# Nanobody mutations against a Fis family transcriptional regulator

A tyrosine, flanked in its helix by a histidine and a second tyrosine, marks this site on a Fis family transcriptional regulator from unclassified Chloroflexota.

Target sequence: MASQYGYPRSFAAARHEDTVDLTRLFEQASQGDHEAFGMLVGEHLARLDTAARLILRDPELARDAVQEATLRAWKNLRGLRDPDRLGAWLHRLTVNACLDIARKRRGRTFEVELTPFHDAPVSDPTSRVADTLYVERMLAAVDPAQRAVVVLHYYLDLTLPETAATLGIPVGTAKSRLNRALAAMRISVADENELPVPATATERFA

Starting nanobody: QVQLVESGGGLVQAEGSLRLSCLVSGDISRALEIGWYRQAPGKQREFVARINLFGVINYADSVRGRFTISKDNSKKTLYLQMGSLQPEDTAVYYCRLLNFGAYWGQGTQVTVSS

A model of the two together, with the target as the first chain:
């Protein structure tokens, strides 16, 4: 996996000192330095892969999407005017590659892979298996375009305007798409939920 | 990296009350789920209460009617009001946030004496 992207390590936590080094790496990569490019993209690979897996729900297709996004980034790095936008730009390339792949696959009628659900139900709601099934049920309820909005907003912590900009859609479209996704996700997990105990008690502090 | 810090645990007499708090370093309004779990000595960690992204609250049967979960998004704090405490509620209580991965606090000890 990591060797496919040429970046064997890149797990440092964010710090101001790392930011200074990234500016120099950006300039070197823009001039054709493959090692500098690898270090720049390597900082983001784990998050890009996770986002692609959440959108496509297929690890092999996710790998293909990230590889395609990385190739597009290499070809077009000089077109990025503001190095502070590198992360958002890489996410845009990755999401667009995911949606391209999803479009090519639309002619096949696959609802949900049965593999995630053929294990016996786990009685302990804190287990990794239970968490995986809960998240997978929600994501299975919505299509790739809706998953992209959910992933950008909730996983990548983008605001709705930032999410819309990343997808190249109007903010109102992003908002309506997110709202429809949330409604479908809510229904998908309703069997595990009781009727709401007054959520207003929680919100009276907001 | 999200950090969670629990507080408010301690020793209390049976039928007493405690309020636990969990301060979160990140935005809790976007969590897929935030809640409380507990682990008694020699037992597996078990679910206590949760609030999901949609505002739906669930309680374990053993605490329903006695415990109340709430949150304050502006203070980034999750609460557990525990009433009518019994010795079987003795455990380490953990705050948990789920957002495409699980984050746990270090836990706070609650001990209910007879």

All structures here are modeled, so every effect on binding is a prediction rather than a measurement. Numbering is sequential along each chain, not by an antibody scheme.

That tyrosine, target Tyr154, meets all three of the nanobody's binding loops: Arg30 in CDR1, Leu53 in CDR2, and Asn99 and Phe100 in CDR3. Elsewhere, binder Phe54 lies against target Met138, Leu182, Met185 and Arg186, and binder Arg96 pairs with target Asp131.

Trial 1. If Arg30Ala, Phe54Gln and Asn99Gly are engineered into the starting design, the target is predicted to find it a far looser partner. No reliable pose emerges. The mutations remove a salt bridge to target Asp157, put a polar amide on the patch around target Met185, and add flexibility where CDR3 bonds to the target Tyr154 backbone. Any of these could be responsible.

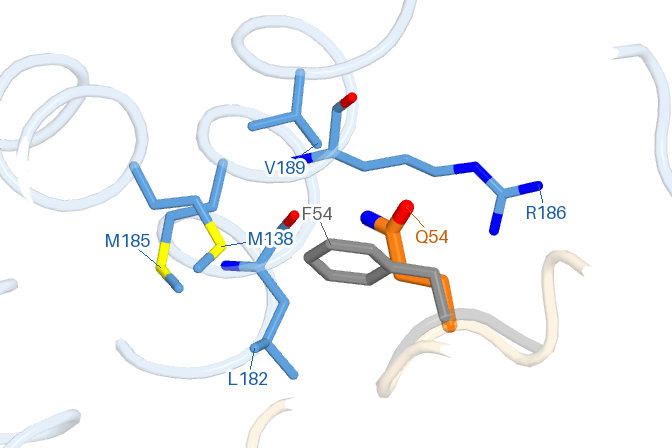
Phe54Gln laid onto the earlier pose near target Met138, Leu182 and Met185, with the old side chain gray, the new one orange and target residues blue. Dashes in these pictures mark polar contacts in a single prediction; the text counts only contacts that most of the models share.

Trial 2. The Glu33Gln variant, built from the starting design, is predicted to be the stronger binder. In CDR1, Glu33 only grazes target Tyr134, whereas Gln33 rests against it and hydrogen-bonds to target Glu192. A neutral amide probably suits this acidic neighbor better than another carboxylate. The pose shifts, pairing binder Arg50 with Glu192 and bonding binder Arg30 to the target His153 backbone. The mutation is kept.

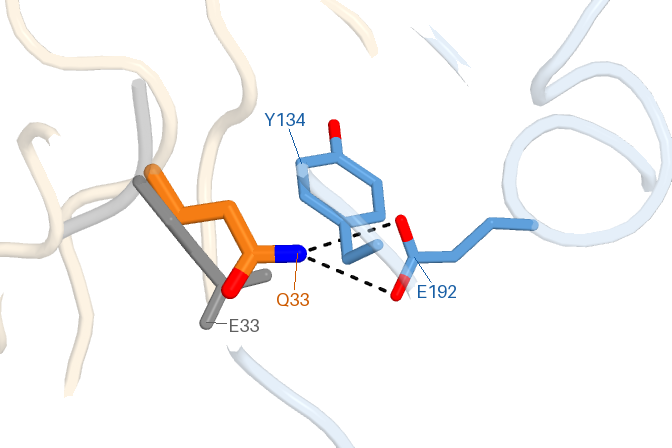
Glu33Gln with target Tyr134 and Glu192.

Trial 3. The Asn58Ala variant's affinity is estimated to be close to that of the best design so far. This CDR2 position gives up its hydrogen bond to the backbone of target Glu192, and the shifted pose also loses binder Arg50's salt bridge. Neither contact seems essential, but the mutation is not kept.

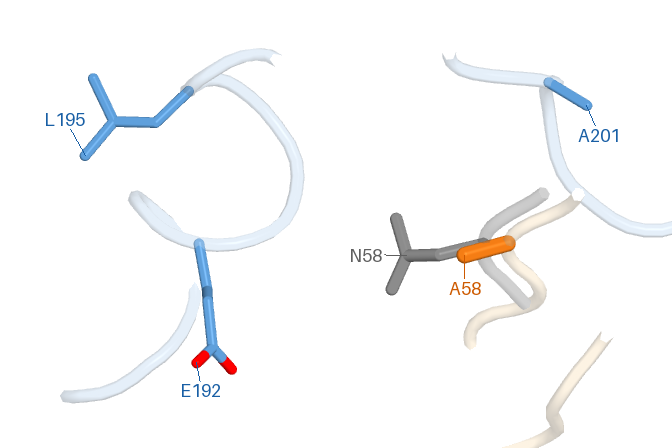
Asn58Ala with target Glu192, Leu195 and Ala201.

Trial 4. Arg30Lys, Asn52Gln and Tyr59Arg together make predicted binding much weaker. Beforehand, Arg30 engages target His153, Tyr154 and Asp157, while in CDR2 Asn52 hydrogen-bonds to target Asn193 and Tyr59 has no stable contact. The variant cannot be placed with confidence, leaving the cause unresolved, and is dropped.

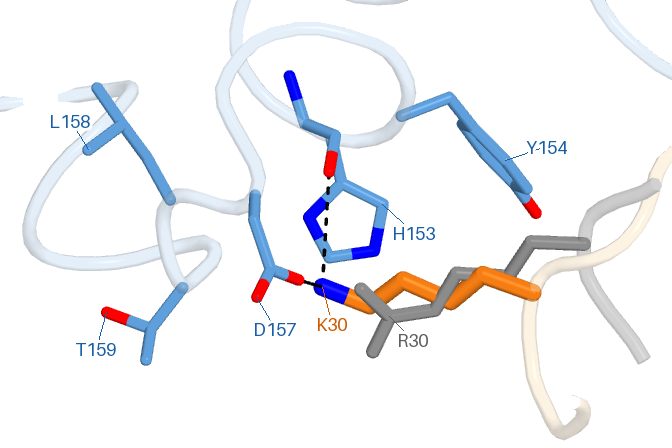
Arg30Lys with target His153, Tyr154 and Asp157.

Trial 5. Summary for Asn99Leu with Phe100Ser: a predicted setback. Asn99 bonds to the target Tyr154 backbone, and Phe100 nestles among target Leu54, Phe117, Val135, Tyr154 and Tyr155. The variant docks differently, with both new residues near target Ser188. A small polar serine probably cannot fill the ring's hydrophobic niche, though Leu99 may contribute. Neither is kept.

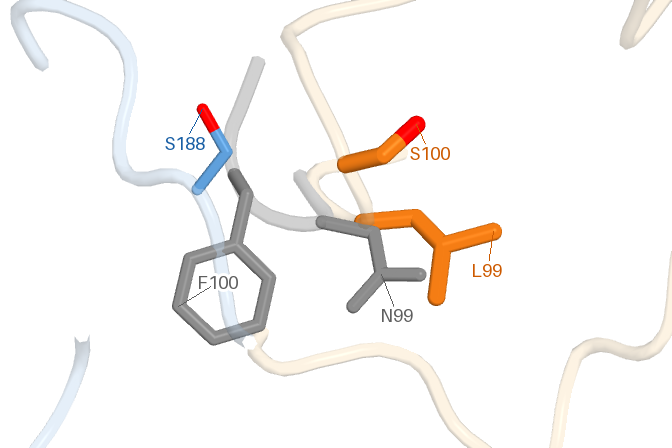
Phe100Ser and Asn99Leu near target Ser188, with the old binder laid onto the new pose.

Trial 6. If Arg30Lys and Gly101Arg are introduced, the target is expected to find the nanobody a tighter partner. Lys30 retains the salt bridge to target Asp157 and the contacts with His153 and Tyr154, while Arg101 in CDR3 finds no lasting partner. As the pose shifts, binder Phe54 reaches target Val189, but CDR2 loses contacts with target Glu192 and Asn193. These changes do not clearly explain the gain. Both mutations are carried forward, and lysine alone now seems an unlikely cause of the loss in trial 4.

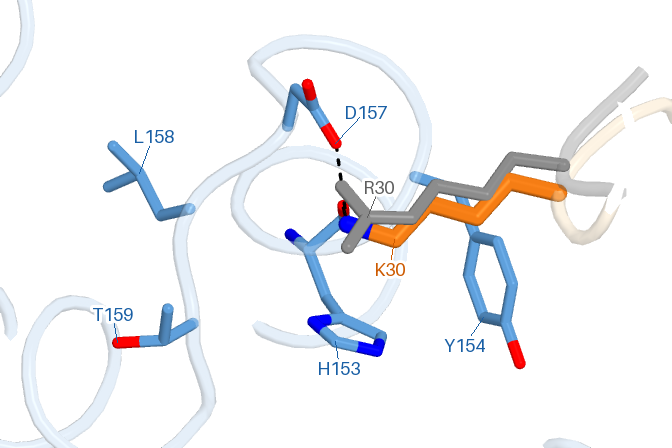
Arg30Lys with target His153, Tyr154, Asp157 and Leu158.

Trial 7. The variant with Leu32Arg, Leu53Thr and Arg96Lys, built from the best design so far, is computed to be much the weaker binder. It has no dependable pose. The mutations put a CDR1 charge beside hydrophobic target Met138, shrink the side chain against target Tyr154, and shorten the partner of target Asp131. Each is a plausible cost, and all are discarded.

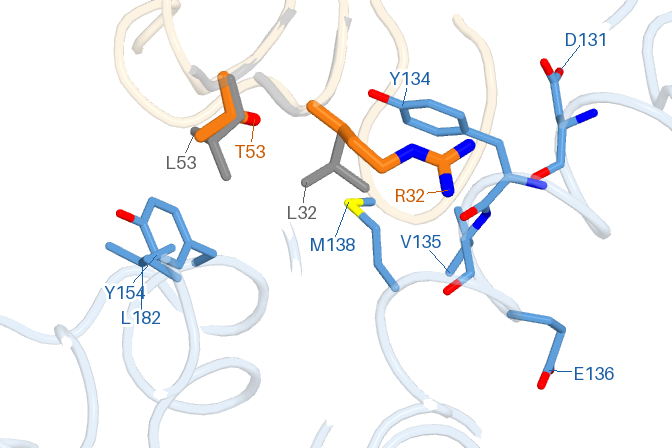
Leu32Arg and Leu53Thr laid onto the earlier pose, with target Tyr134, Met138 and Tyr154.

Trial 8. The Phe100Tyr variant's affinity is estimated to be lower than that of the best design so far. Phe100 touches target Leu54, Val135, Tyr154 and Tyr155, but Tyr100, in a shifted pose, keeps only Tyr155. The added hydroxyl appears too bulky or too polar for this niche. Phenylalanine stays.

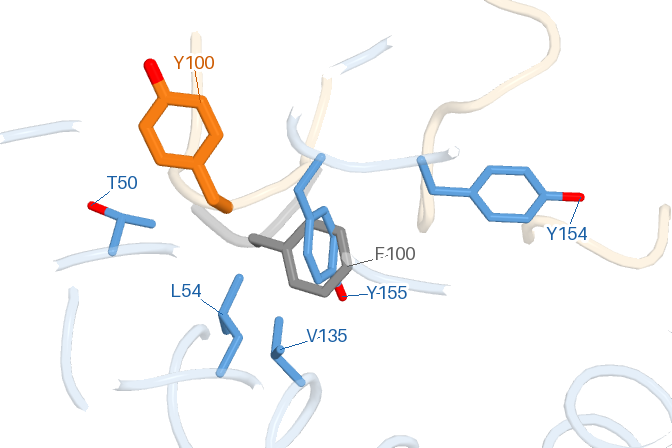
Phe100Tyr with target Leu54, Val135, Tyr154 and Tyr155.

Trial 9. Phe54Glu with Asn58His makes modeled binding far weaker. Phe54 lies across target Leu182, Met185, Arg186 and Val189, while Asn58 merely brushes target Asn193. No trustworthy pose results. Burying a carboxylate on this largely hydrophobic surface is the likelier problem, although the histidine is not tested separately. Both are dropped.

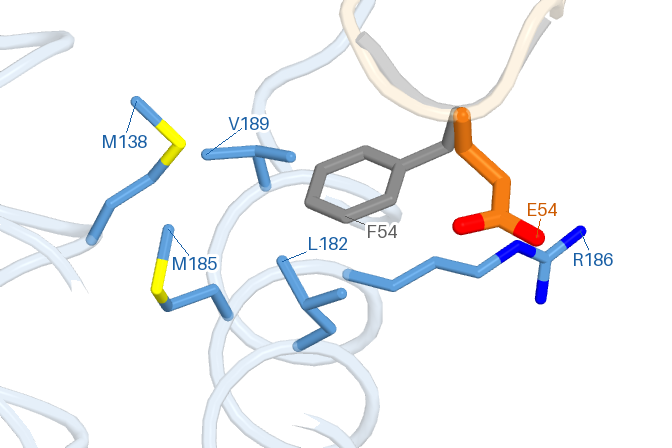
Phe54Glu laid onto the earlier pose, with target Leu182, Met185, Arg186 and Val189.

Trial 10. Summary for Lys30Pro: a large predicted setback. Lysine's contacts with target His153, Tyr154 and Asp157 vanish, and a different pose sets Pro30 against target Tyr134, Met138 and Val189. Proline removes the charge and constrains the backbone, either of which could dislodge CDR1. Lysine stays.

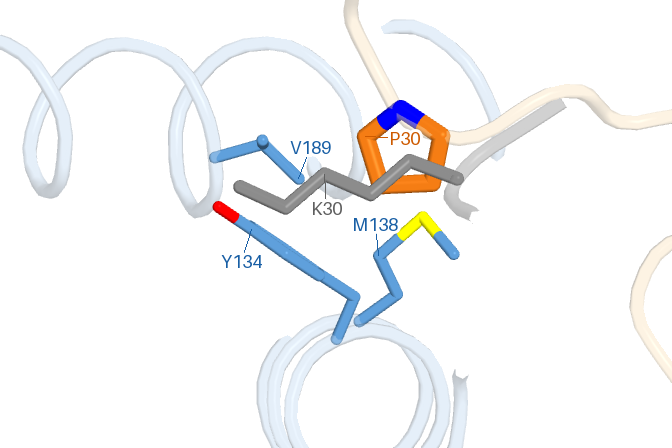
Lys30Pro with target Tyr134, Met138 and Val189, the old binder laid onto the new pose.

Trial 11. If Val56Ile, Asn58Ala and Leu98Phe are engineered in, the target is predicted to find the nanobody a tighter partner. In CDR2, Ile56 reaches target Arg186 where valine has no steady contact, and Ala58 settles against target Asn193. In CDR3, Phe98 keeps leucine's contact with target Asp131 and adds Val135. The pose shifts, giving binder Leu32 and Phe54 backbone hydrogen bonds to target Tyr134 and Arg186, respectively. Binder Asp27 also moves away from the like charge of target Asp157, though Leu32 leaves target Met138. Fuller packing may explain the gain, but no single mutation can be credited. All three are kept.

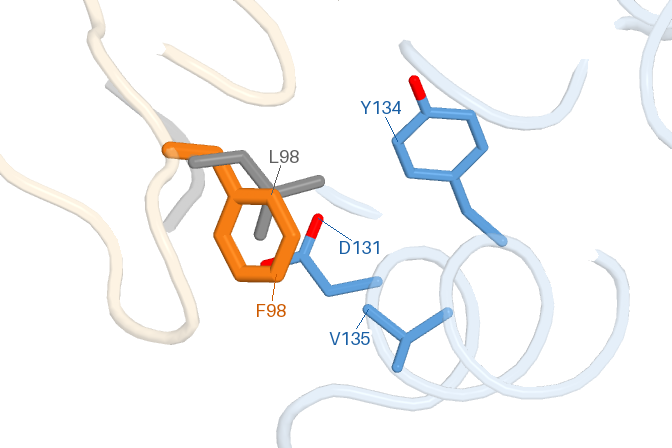
Leu98Phe with target Asp131, Tyr134 and Val135.

Trial 12. Built from the best design so far, the variant with Leu32His and Ile56Leu is predicted to be by far the weaker binder. Its placement is uncertain. A polar ring may disturb position 32's backbone bond to target Tyr134, or leucine's different branching may fit poorly against target Arg186. Neither is kept.

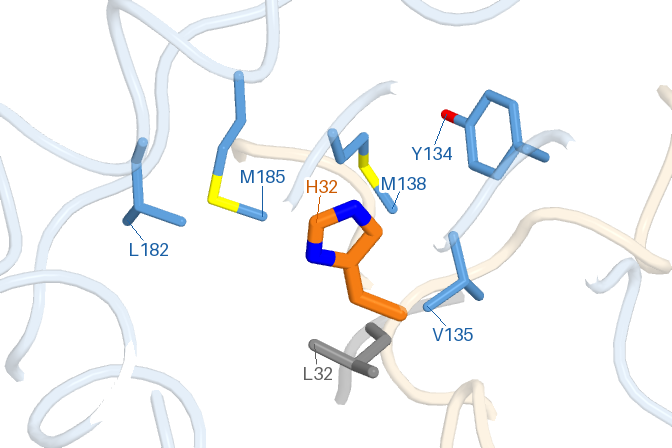
Leu32His with target Tyr134, Val135 and Met138.

Trial 13. The Phe98Ile variant's affinity is estimated to be far below that of the best design so far. Isoleucine loses target Asp131 and only skims Val135. In the shifted pose, binder Phe54 loses target Met138 and its hydrogen bond to target Arg186, and binder Asp27 again approaches target Asp157. The broad ring seems to help seat the whole nanobody, and it stays.

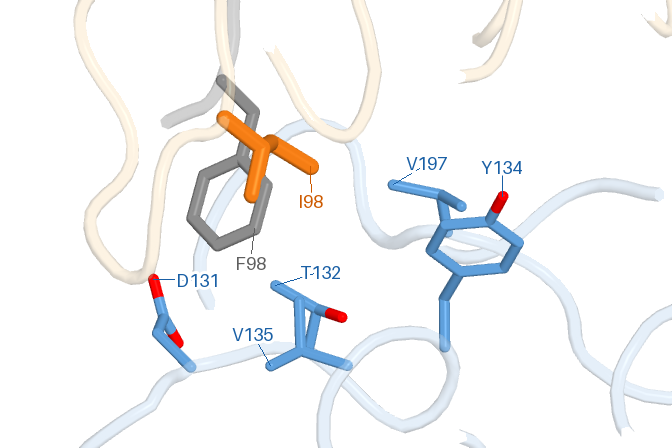
Phe98Ile with target Asp131, Tyr134 and Val135.

Trial 14. Ile56Thr, Phe98Tyr and Ala102Val make computed binding weaker. Thr56 loses target Arg186, Tyr98 preserves the packing against target Asp131 and Val135, and CDR3's Val102, like alanine, hardly meets the target. Binder Asn99 regains its bond to the target Tyr154 backbone. Lost packing at position 56 is one possible cause, but the effects cannot be separated. The set is dropped.

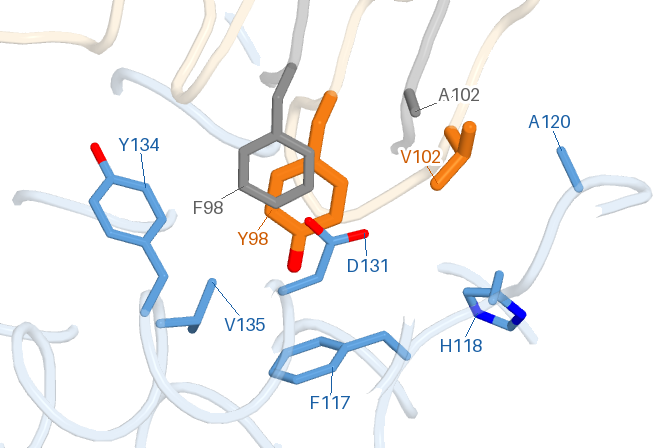
Phe98Tyr and Ala102Val with target His118, Asp131 and Val135.

Trial 15. Summary for Arg96Pro: a severe setback in predicted binding. The salt bridge to target Asp131 disappears, and binder Phe98 lifts off target Asp131 and Val135. New packing by binder Leu32 does not compensate. Besides removing the charge, proline may distort the base of CDR3. Arginine stays.

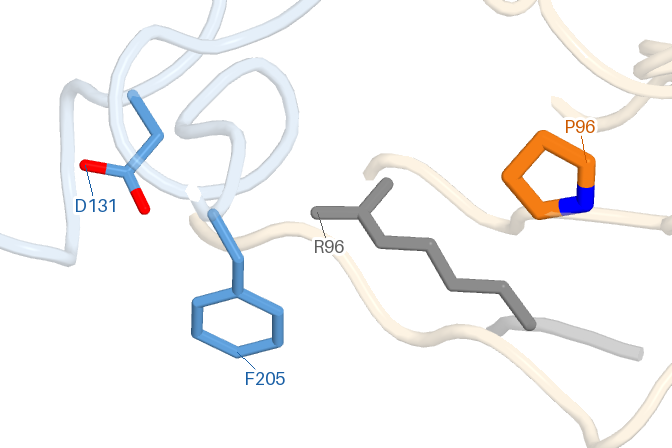
Arg96Pro with target Asp131 and Phe205.

Trial 16. If Arg50Lys and Asn99Arg are introduced, the target is expected to find the nanobody an essentially unchanged partner. In CDR2, Lys50 loses the salt bridge that Arg50 makes to target Glu192 in the best design so far. Arg99 gains one to target Asp157, plus a hydrogen bond to the target Tyr154 backbone. The changes may cancel, and neither is kept.

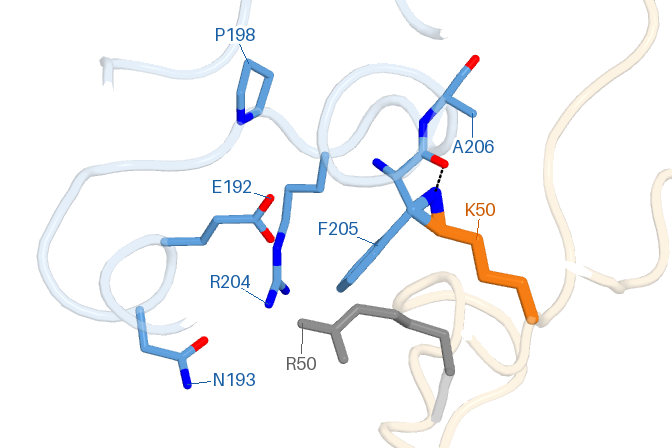
Arg50Lys with target Glu192 and Asn193.

The best design overall comes from trial 11 and carries Arg30Lys, Glu33Gln, Val56Ile, Asn58Ala, Leu98Phe and Gly101Arg. It is predicted to bind far better than the start, with moderate confidence in the modeled interface.

Final sequence: QVQLVESGGGLVQAEGSLRLSCLVSGDISKALQIGWYRQAPGKQREFVARINLFGIIAYADSVRGRFTISKDNSKKTLYLQMGSLQPEDTAVYYCRLFNFRAYWGQGTQVTVSS

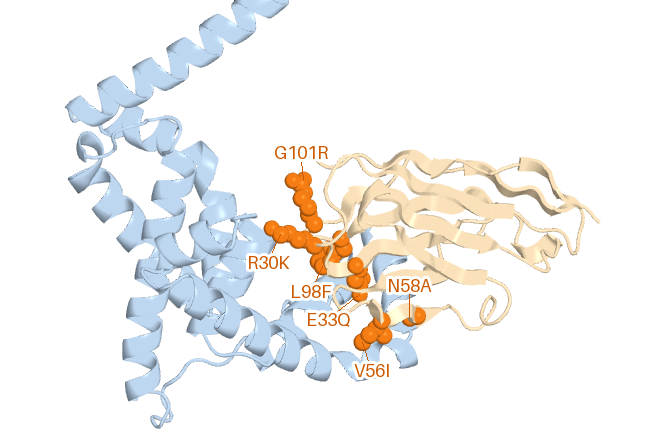
The final complex, with the target pale blue, the binder pale orange and side chains that differ from the start as orange spheres.

For this target, the predictions favor three binder phenylalanines: Phe54 on the patch around target Met185, Phe98 against target Asp131 and Val135, and Phe100 beside target Tyr154 and Tyr155. Single mutations support the last two, while the case for Phe54 rests on contacts and combined mutations. Around these rings, they favor a positive side chain at binder position 30 for target Asp157, arginine at 96 for target Asp131, and a neutral amide at 33 near target Glu192. More tentatively, they favor leucines at binder positions 32 and 53 and isoleucine at 56, while 50 and 58 appear more tolerant. They disfavor proline at 30 or 96, isoleucine at 98, even one added hydroxyl at 100, and probably any polar or charged replacement for the ring at 54.